# Side-chain swaps in a minibinder against a Nitrospira protein

The target was the uracil-DNA glycosylase-like domain-containing protein from Nitrospira sp.

Target sequence: MNWEDLQSEISKCEECISRWRGHIADPLSMGEIPDPPAKVKVLFVGVAPTNRIGRNRGEHFYSSTRDNLRRELFRLLHDHFDVPVKGLPLEMGNSVFHGEGYFFVHAAKVRPVGQDAPPSEALLYCANRHLKAEITILAPQAVCFLGITNLGPVAFSLLNRRVSETAIRVSFCGWTGWVGLAPQPVRGNRERTGLVIAKLLSLIG

Starting binder sequence: SEDEDEDADDEPSEEIDKILMEAWDEIKKIDRALAAAAGVPSPNENGGFLTNKELGHIMDKLKKILRSQ

Folding the sequences together gives this model.
Amino acid sequence: MNWEDLQSEISKCEECISRWRGHIADPLSMGEIPDPPAKVKVLFVGVAPTNRIGRNRGEHFYSSTRDNLRRELFRLLHDHFDVPVKGLPLEMGNSVFHGEGYFFVHAAKVRPVGQDAPPSEALLYCANRHLKAEITILAPQAVCFLGITNLGPVAFSLLNRRVSETAIRVSFCGWTGWVGLAPQPVRGNRERTGLVIAKLLSLIG
Amino acid sequence: SEDEDEDADDEPSEEIDKILMEAWDEIKKIDRALAAAAGVPSPNENGGFLTNKELGHIMDKLKKILRSQ
Repeated sequence: MNWEDLQSEISKCEECISRWRGHIADPLSMGEIPDPPAKVKVLFVGVAPTNRIGRNRGEHFYSSTRDNLRRELFRLLHDHFDVPVKGLPLEMGNSVFHGEGYFFVHAAKVRPVGQDAPPSEALLYCANRHLKAEITILAPQAVCFLGITNLGPVAFSLLNRRVSETAIRVSFCGWTGWVGLAPQPVRGNRERTGLVIAKLLSLIG
Repeated sequence: SEDEDEDADDEPSEEIDKILMEAWDEIKKIDRALAAAAGVPSPNENGGFLTNKELGHIMDKLKKILRSQ
């Protein structure tokens, strides 16, 4: 299975929709995911597409320069990791981000209703079915989960190992790589997230 | 920290963004022409000598110059 086939499967997944039972604002609401770079150094994993109802509909990490996670991550990468992405037009920022070997996906493939975190059962199902396949196909050197509360359980479920604010070496489904778990890079957390990213980068060389 | 002035540093300017997009396209075009003239096979996604990171640094510097005027 290649990347395009997997994205087609994700877009048609009725089980993701059914498990979210009225907790979605827009089924299969993720827009097009761009093609990954040939080599992925670090795959960043966010929880879900934007959870704001009625505002920025259709907006997500790759489709809006105003996406909060994108803005905060790009600021962190620009200011501390020499990735000149901050404040650039959408396509330029994406091109620089991917050119550095970075890529981004969400663990959940549908937009939740409201501001709440997605239901744990639905998030775990989506991750074990779709995120696991994405990691296997992308074969990144490292995976960085962005969100301790929601993605800690996801990482444990996928890896059958506890992941913390450092890095561990893991193997599953023929993939071997480094995995780190960081808070979302928002106010008060930015330094912590930066330390996890720095550790992963030092390990992959 | 980032919340005090979050929109000021990242606030888009339509005029500046247009200049950046035009510069990005033109620099890539020139870079591809130079690589072709030199006969050097390029592994870069742009077909020239410059990577997207190098282009990004050029754009960041250009943006700072434009904002200082």

All structures and binding changes described here were predicted computationally, and none was measured.

## Leu20Glu

The Leu20Glu variant was assessed against the starting design, the first template; the predicted verdict was strongly detrimental. Leu20, in binder helix 2, had grazed target Pro89 and Met92, and the variant could not be placed reliably on the target. A carboxylate was probably a poor match for these nonpolar neighbours. Leu20 was retained.

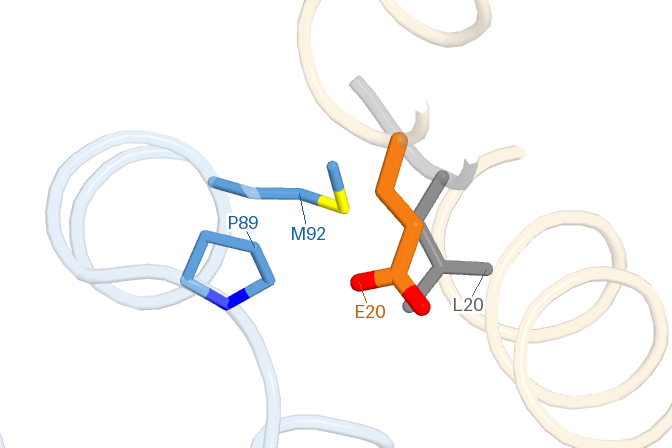
Leu20Glu beside target Pro89 and Met92, with the old side chain in gray, the new one in orange and target residues in blue. Throughout, dashed lines are the polar contacts of just the one model drawn; a bond that most other predictions lack is treated as absent in the text.

## Leu20Thr + Asn52Asp

With the template as the baseline, Leu20Thr + Asn52Asp sharply lowered predicted affinity. Asn52, in binder helix 3, had rested against target Ser95 and hydrogen-bonded to its backbone. No dependable complex emerged. Aspartate lacks the amide hydrogen-bond donor, and threonine offers less nonpolar surface than leucine, so either swap could have been responsible. Neither was kept.

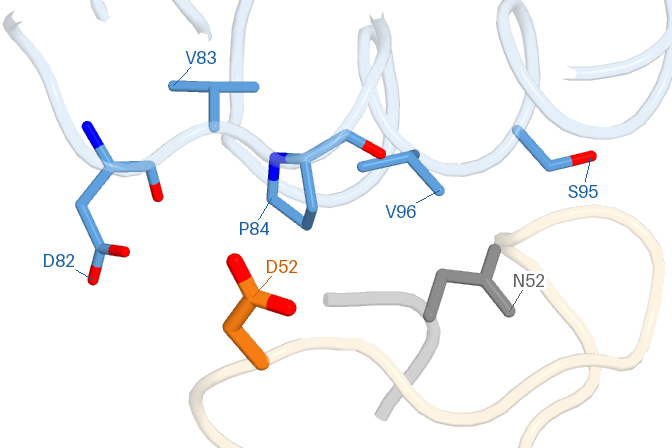
Asn52Asp, overlaid on the template's pose, near target Pro84, Ser95 and Val96.

## Asp3Trp + Glu6Gln + Leu20Met + Gly56Gln

With Asp3Trp + Glu6Gln + Leu20Met + Gly56Gln, affinity was expected to fall steeply. In binder helix 1, Asp3 had brushed target Arg187 and Glu6 had formed a salt bridge with target Arg71. Gly56, in helix 3, had lain close to target Pro84 and Val96. The variant's placement was uncertain, leaving lost charge pairing and crowding at position 56 as possible causes. The template stood.

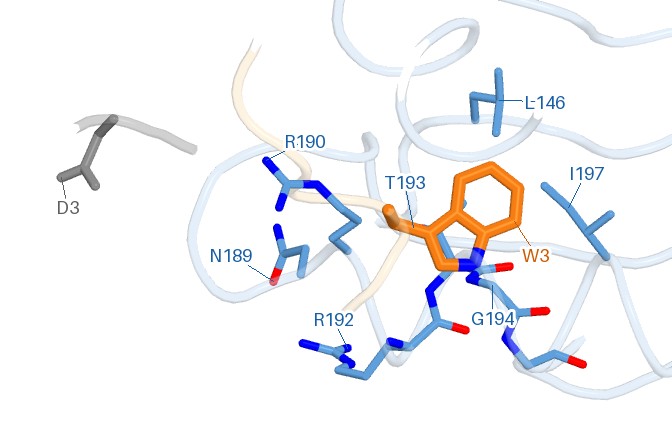
Asp3Trp, overlaid on the template's pose, with target residues including Arg190, Thr193 and Ile197.

## Met21Arg + Glu26Arg

Evaluation of Met21Arg + Glu26Arg returned a strongly beneficial prediction. Both positions lay in binder helix 2. Arg21 leaned on target Pro89 and Met92 as methionine had, plausibly through its aliphatic stem, while position 26 made no lasting target contact before or after. Elsewhere, binder Asp7 gained a salt bridge with target Arg75. Reducing the binder's considerable negative charge may have helped, but neither swap could be credited alone. This variant became the template.

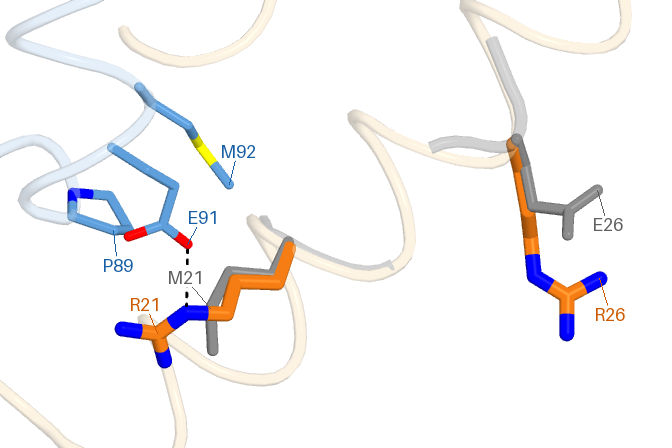
Met21Arg + Glu26Arg, shown with target Pro89, Glu91 and Met92.

## Asp10Trp

Relative to the new template, Asp10Trp greatly lowered modelled affinity. Asp10, in binder helix 1, had formed a salt bridge with target Arg75 and lain against target Lys86. The variant yielded no trustworthy binding mode, suggesting that in this sequence the indole did not make up for the lost ion pair. The swap was set aside.

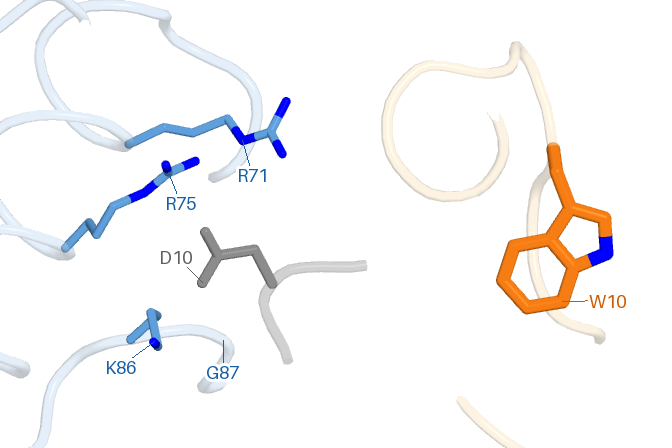
Asp10Trp, overlaid on the template's pose, near target Arg71, Arg75, Lys86 and Gly87.

## Trp24Phe + Asn52Gln

Given Trp24Phe + Asn52Gln, a large decrease in affinity was predicted. Trp24, in binder helix 2, had covered target Met92, Ser95 and Val96, and binder Asn52 had bonded to the backbone of that same serine. The complex could no longer be modelled with confidence. A smaller ring may have covered the patch less well, or a longer amide may have overshot its partner. Both swaps were dropped.

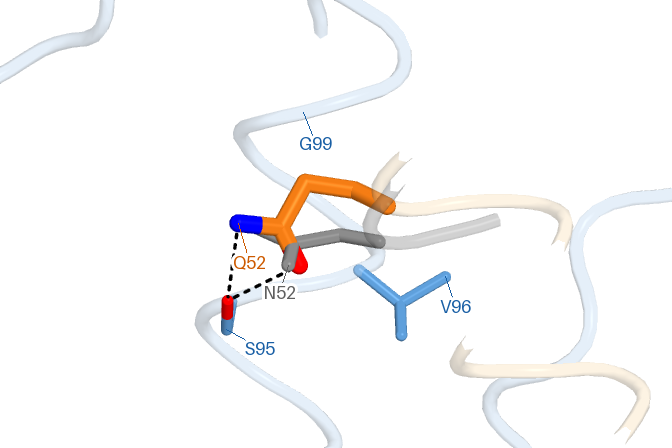
Asn52Gln with target Ser95, Val96 and Gly99.

## Asp7Glu + Asp9Leu + Asn52Asp + Lys63Glu

The Asp7Glu + Asp9Leu + Asn52Asp + Lys63Glu variant was assessed; the computed verdict was strongly detrimental. Binder Asp7 had paired with target Arg75, whereas Asp9 had no regular partner. In helix 3, Asn52 and Lys63 had hydrogen-bonded to the target backbone at Ser95 and Lys86, respectively. Turning these donors into carboxylates was a plausible cause, although no reliable structure was available to support it. The template was unchanged.

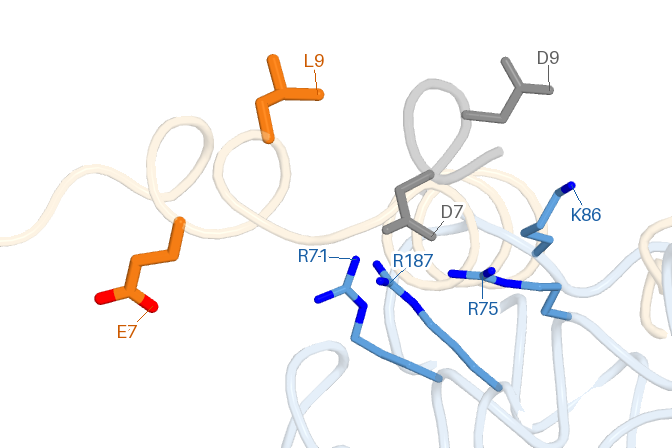
Asp7Glu + Asp9Leu, overlaid on the template's pose, with target Arg71, Arg75, Lys86 and Arg187.

## Asp60Gln

Against the template, Asp60Gln raised predicted affinity. Asp60, in binder helix 3, had contacted target His78. Glutamine kept that contact, reached target Pro84 and hydrogen-bonded to the backbone of Pro84 and Lys86. Binder Lys63 moved its backbone hydrogen bond from target Lys86 to Gly87. A longer, neutral amide, able to both donate and accept, probably suited the exposed backbone of this target loop. The swap was carried forward.

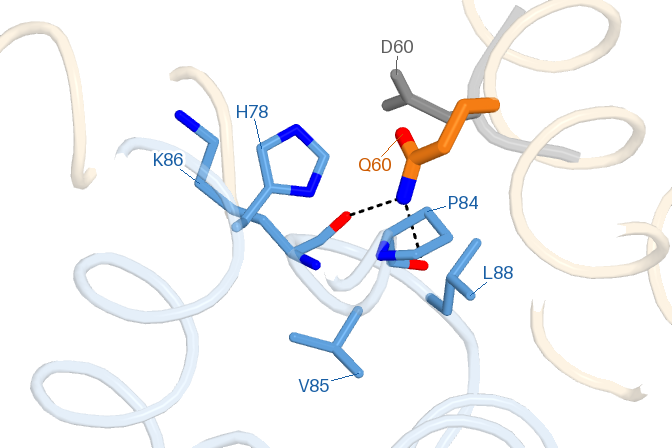
Asp60Gln with target His78, Pro84, Val85, Lys86 and Leu88.

## Asp10Trp on the Gln60 template

With Asp10Trp in this background, affinity was expected to decrease. Asp10 had rested on target Lys86, whereas the tryptophan only skimmed target Gly87, and the binder shifted. Binder Glu11 met target Arg66 and binder Lys63 bonded again to the Lys86 backbone, but the salt bridges from binder Asp3 and Glu6 to target Arg187 and Arg75 were lost. The loosely seated ring apparently gave too little in return, and the variant was discarded.

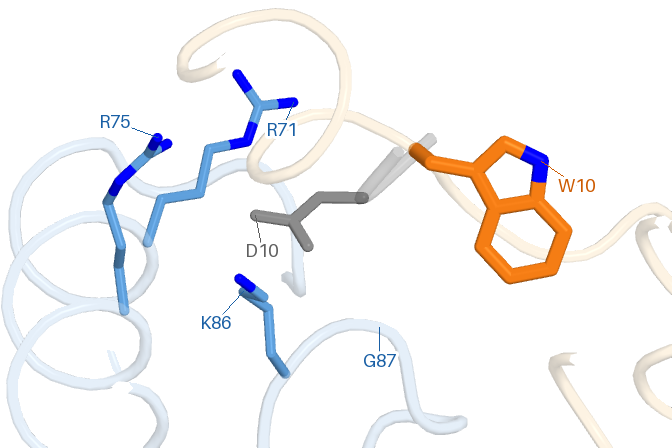
Asp10Trp with target Arg71, Arg75, Lys86 and Gly87.

## Asp10Glu + Arg21Ile + Met59Arg + Gln60Arg

Assessment of Asp10Glu + Arg21Ile + Met59Arg + Gln60Arg gave a strongly detrimental prediction. In the template, Asp10 had touched target Lys86, and Arg21 had contacted target Pro89 and Met92 while pairing with Glu91. Binder Met59 had also met Met92, and Gln60 had bonded to the target loop. No credible arrangement was found for the variant. The lost ion pair, or bulky cations replacing a nonpolar contact and an amide, could have accounted for this. None of the swaps was kept.

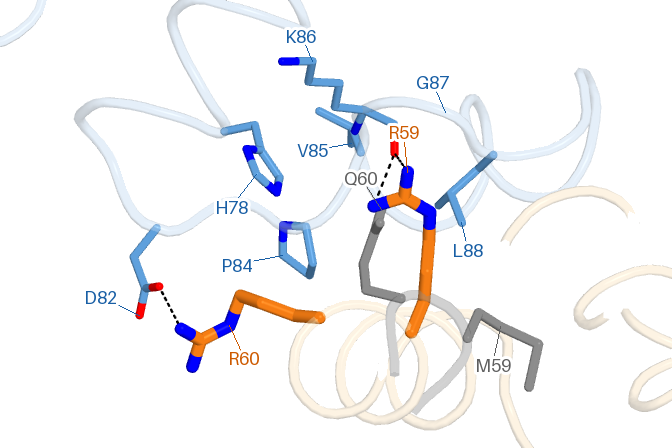
Met59Arg + Gln60Arg with target residues including His78, Pro84, Lys86 and Leu88.

## Glu4Leu + Asp10Trp + Ser13Asp + Pro41Lys

With the template as the baseline, Glu4Leu + Asp10Trp + Ser13Asp + Pro41Lys raised computed affinity. Where Asp10 had met only target Lys86, Trp10 nestled against target Phe74, Arg75, His78 and Lys86, whose rings and long aliphatic stems can accommodate an indole. Binder Asp9 and Arg21 gained close contact with target Lys86 and Glu91, respectively, and binder Gln60 bonded to the backbone of target Val85. The salt bridges of binder Asp3 and Glu6 were again lost.

Position 4 in helix 1 and loop positions 13 and 41 had no persistent target contact before or after. Since Asp10Trp alone had hurt this same template, one or more of these swaps may have helped the ring settle, although the contacts did not show how. The whole set entered the template.

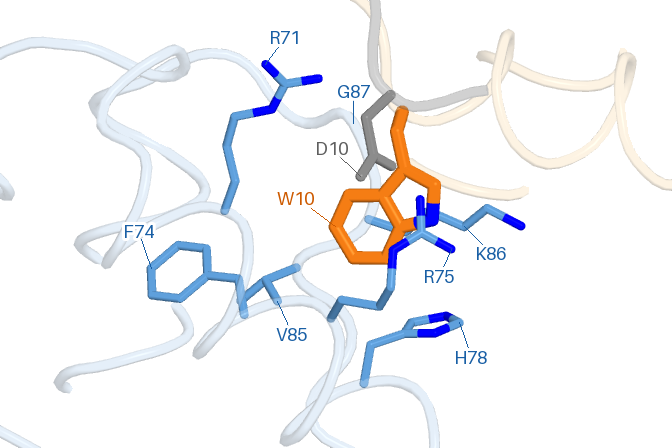
Asp10Trp with target residues including Phe74, Arg75, His78 and Lys86.

## Gly56Phe + His57Asn

Following Gly56Phe + His57Asn, affinity was expected to drop sharply. In binder helix 3, Gly56 had sat just within reach of target Pro84, Leu88 and Val96, and His57 had lain against Pro84. The variant found no convincing position on the target. A phenyl ring may have prevented the helix from approaching closely, though loss of the histidine contact could also have mattered. The template was retained.

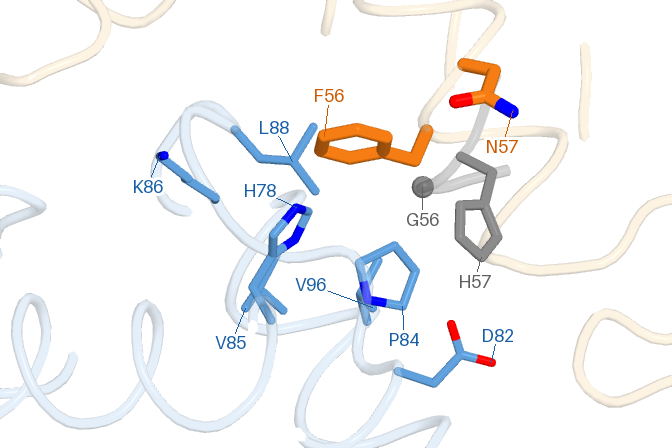
Gly56Phe + His57Asn with target residues including Asp82, Pro84, Leu88 and Val96.

## Glu45Asp + Asn52His + Gly56Lys + Gln60Thr

The Glu45Asp + Asn52His + Gly56Lys + Gln60Thr variant was evaluated; the predicted verdict was strongly detrimental. Binder loop residue Glu45 had only brushed target Gly99, but Asn52 and Gln60 had bonded to the target backbone, the former at Ser95 and the latter at Val85 and Lys86. The binding geometry was unresolved. Removing these amides and adding bulk at position 56 were both plausible liabilities, and the variant was dropped.

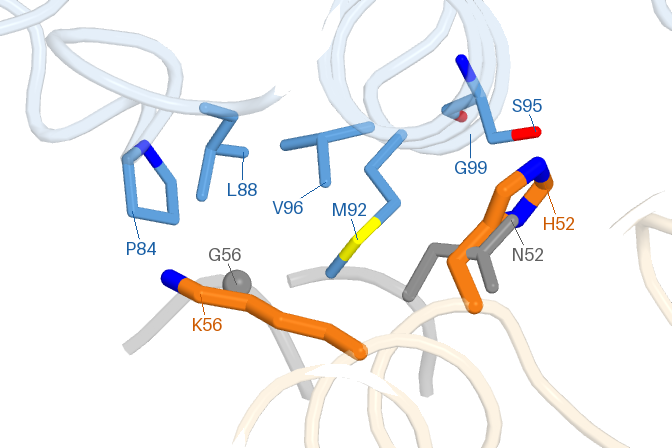
Asn52His + Gly56Lys with target residues including Pro84, Leu88, Ser95 and Val96.

## Asp17Glu + Glu45Pro + Met59Ile + Lys63Arg

Compared with the template, Asp17Glu + Glu45Pro + Met59Ile + Lys63Arg lowered predicted affinity. Glu17, in binder helix 2, still touched target Pro89, while Pro45 lost the faint contact with target Gly99. Ile59 met target Leu88 instead of Met92, and Arg63 kept the backbone bond to target Gly87 while lying against it. Binder Trp24 gained contact with target Val96, but binder Gln60 lost its bond to target Val85. That loss and the departure from Met92 may have outweighed the gains. The swaps were not adopted.

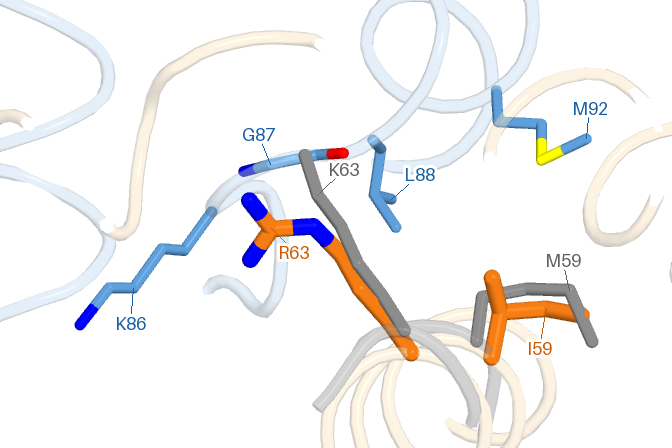
Met59Ile + Lys63Arg with target Lys86, Gly87, Leu88 and Met92.

## Asp7Glu + Thr51Ser

With Asp7Glu + Thr51Ser, affinity was expected to stay about the same. Binder Glu7 preserved the salt bridge with target Arg75, suggesting that either acid could reach it, and binder loop position 51 had no stable target contact in either form. The template was left as it was.

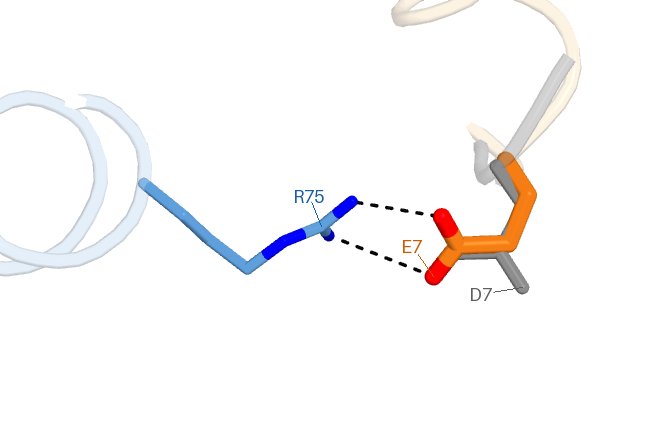
Asp7Glu with target Arg75.

## The final design and what the predictions favored

The best design carried Glu4Leu + Asp10Trp + Ser13Asp + Met21Arg + Glu26Arg + Pro41Lys + Asp60Gln. It was predicted to bind far better than the start, and its interface was modelled with confidence.

Final binder sequence: SEDLDEDADWEPDEEIDKILREAWDRIKKIDRALAAAAGVKSPNENGGFLTNKELGHIMQKLKKILRSQ

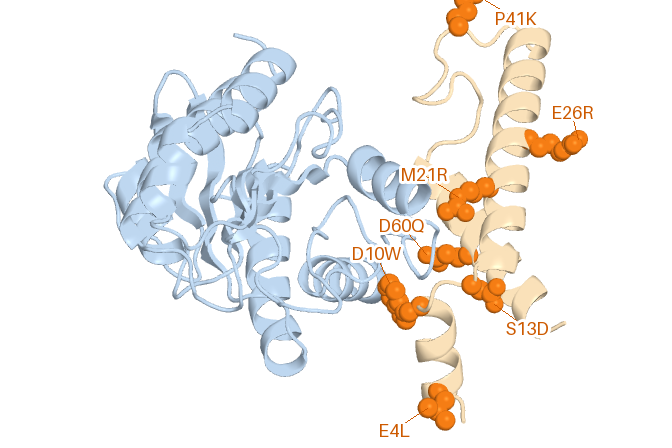
The final complex, with the target in pale blue, the binder in pale orange and side chains that differ from the start as orange spheres.

The predictions favored a binder that covered the target's nonpolar Pro89 and Met92 patch, here with Leu20, Arg21, Trp24 and Met59, and with Asp17 also against Pro89. Around it, they favored hydrogen bonds to the target backbone: an asparagine at 52 for Ser95, a glutamine at 60 for Val85 and Lys86, and a long basic side chain at 63 for Gly87. Gln60 was the only gain isolated by a single swap. Complementary charges bordered the interface, with binder Asp7 and Glu11 meeting target Arg75 and Arg71, binder Arg21 meeting target Glu91, and binder Lys53 meeting target Asp82 and Glu100. Tryptophan at 10, against target Phe74, Arg75, His78 and Lys86, was favored only alongside its accompanying swaps.

The predictions disfavored glutamate at binder position 20 and tryptophan introduced alone at 10. On the weaker evidence of combined swaps, they also argued against replacing Asn52, shrinking Trp24, putting a large side chain in place of Gly56, introducing arginines at 59 and 60, or reversing the charge at 63.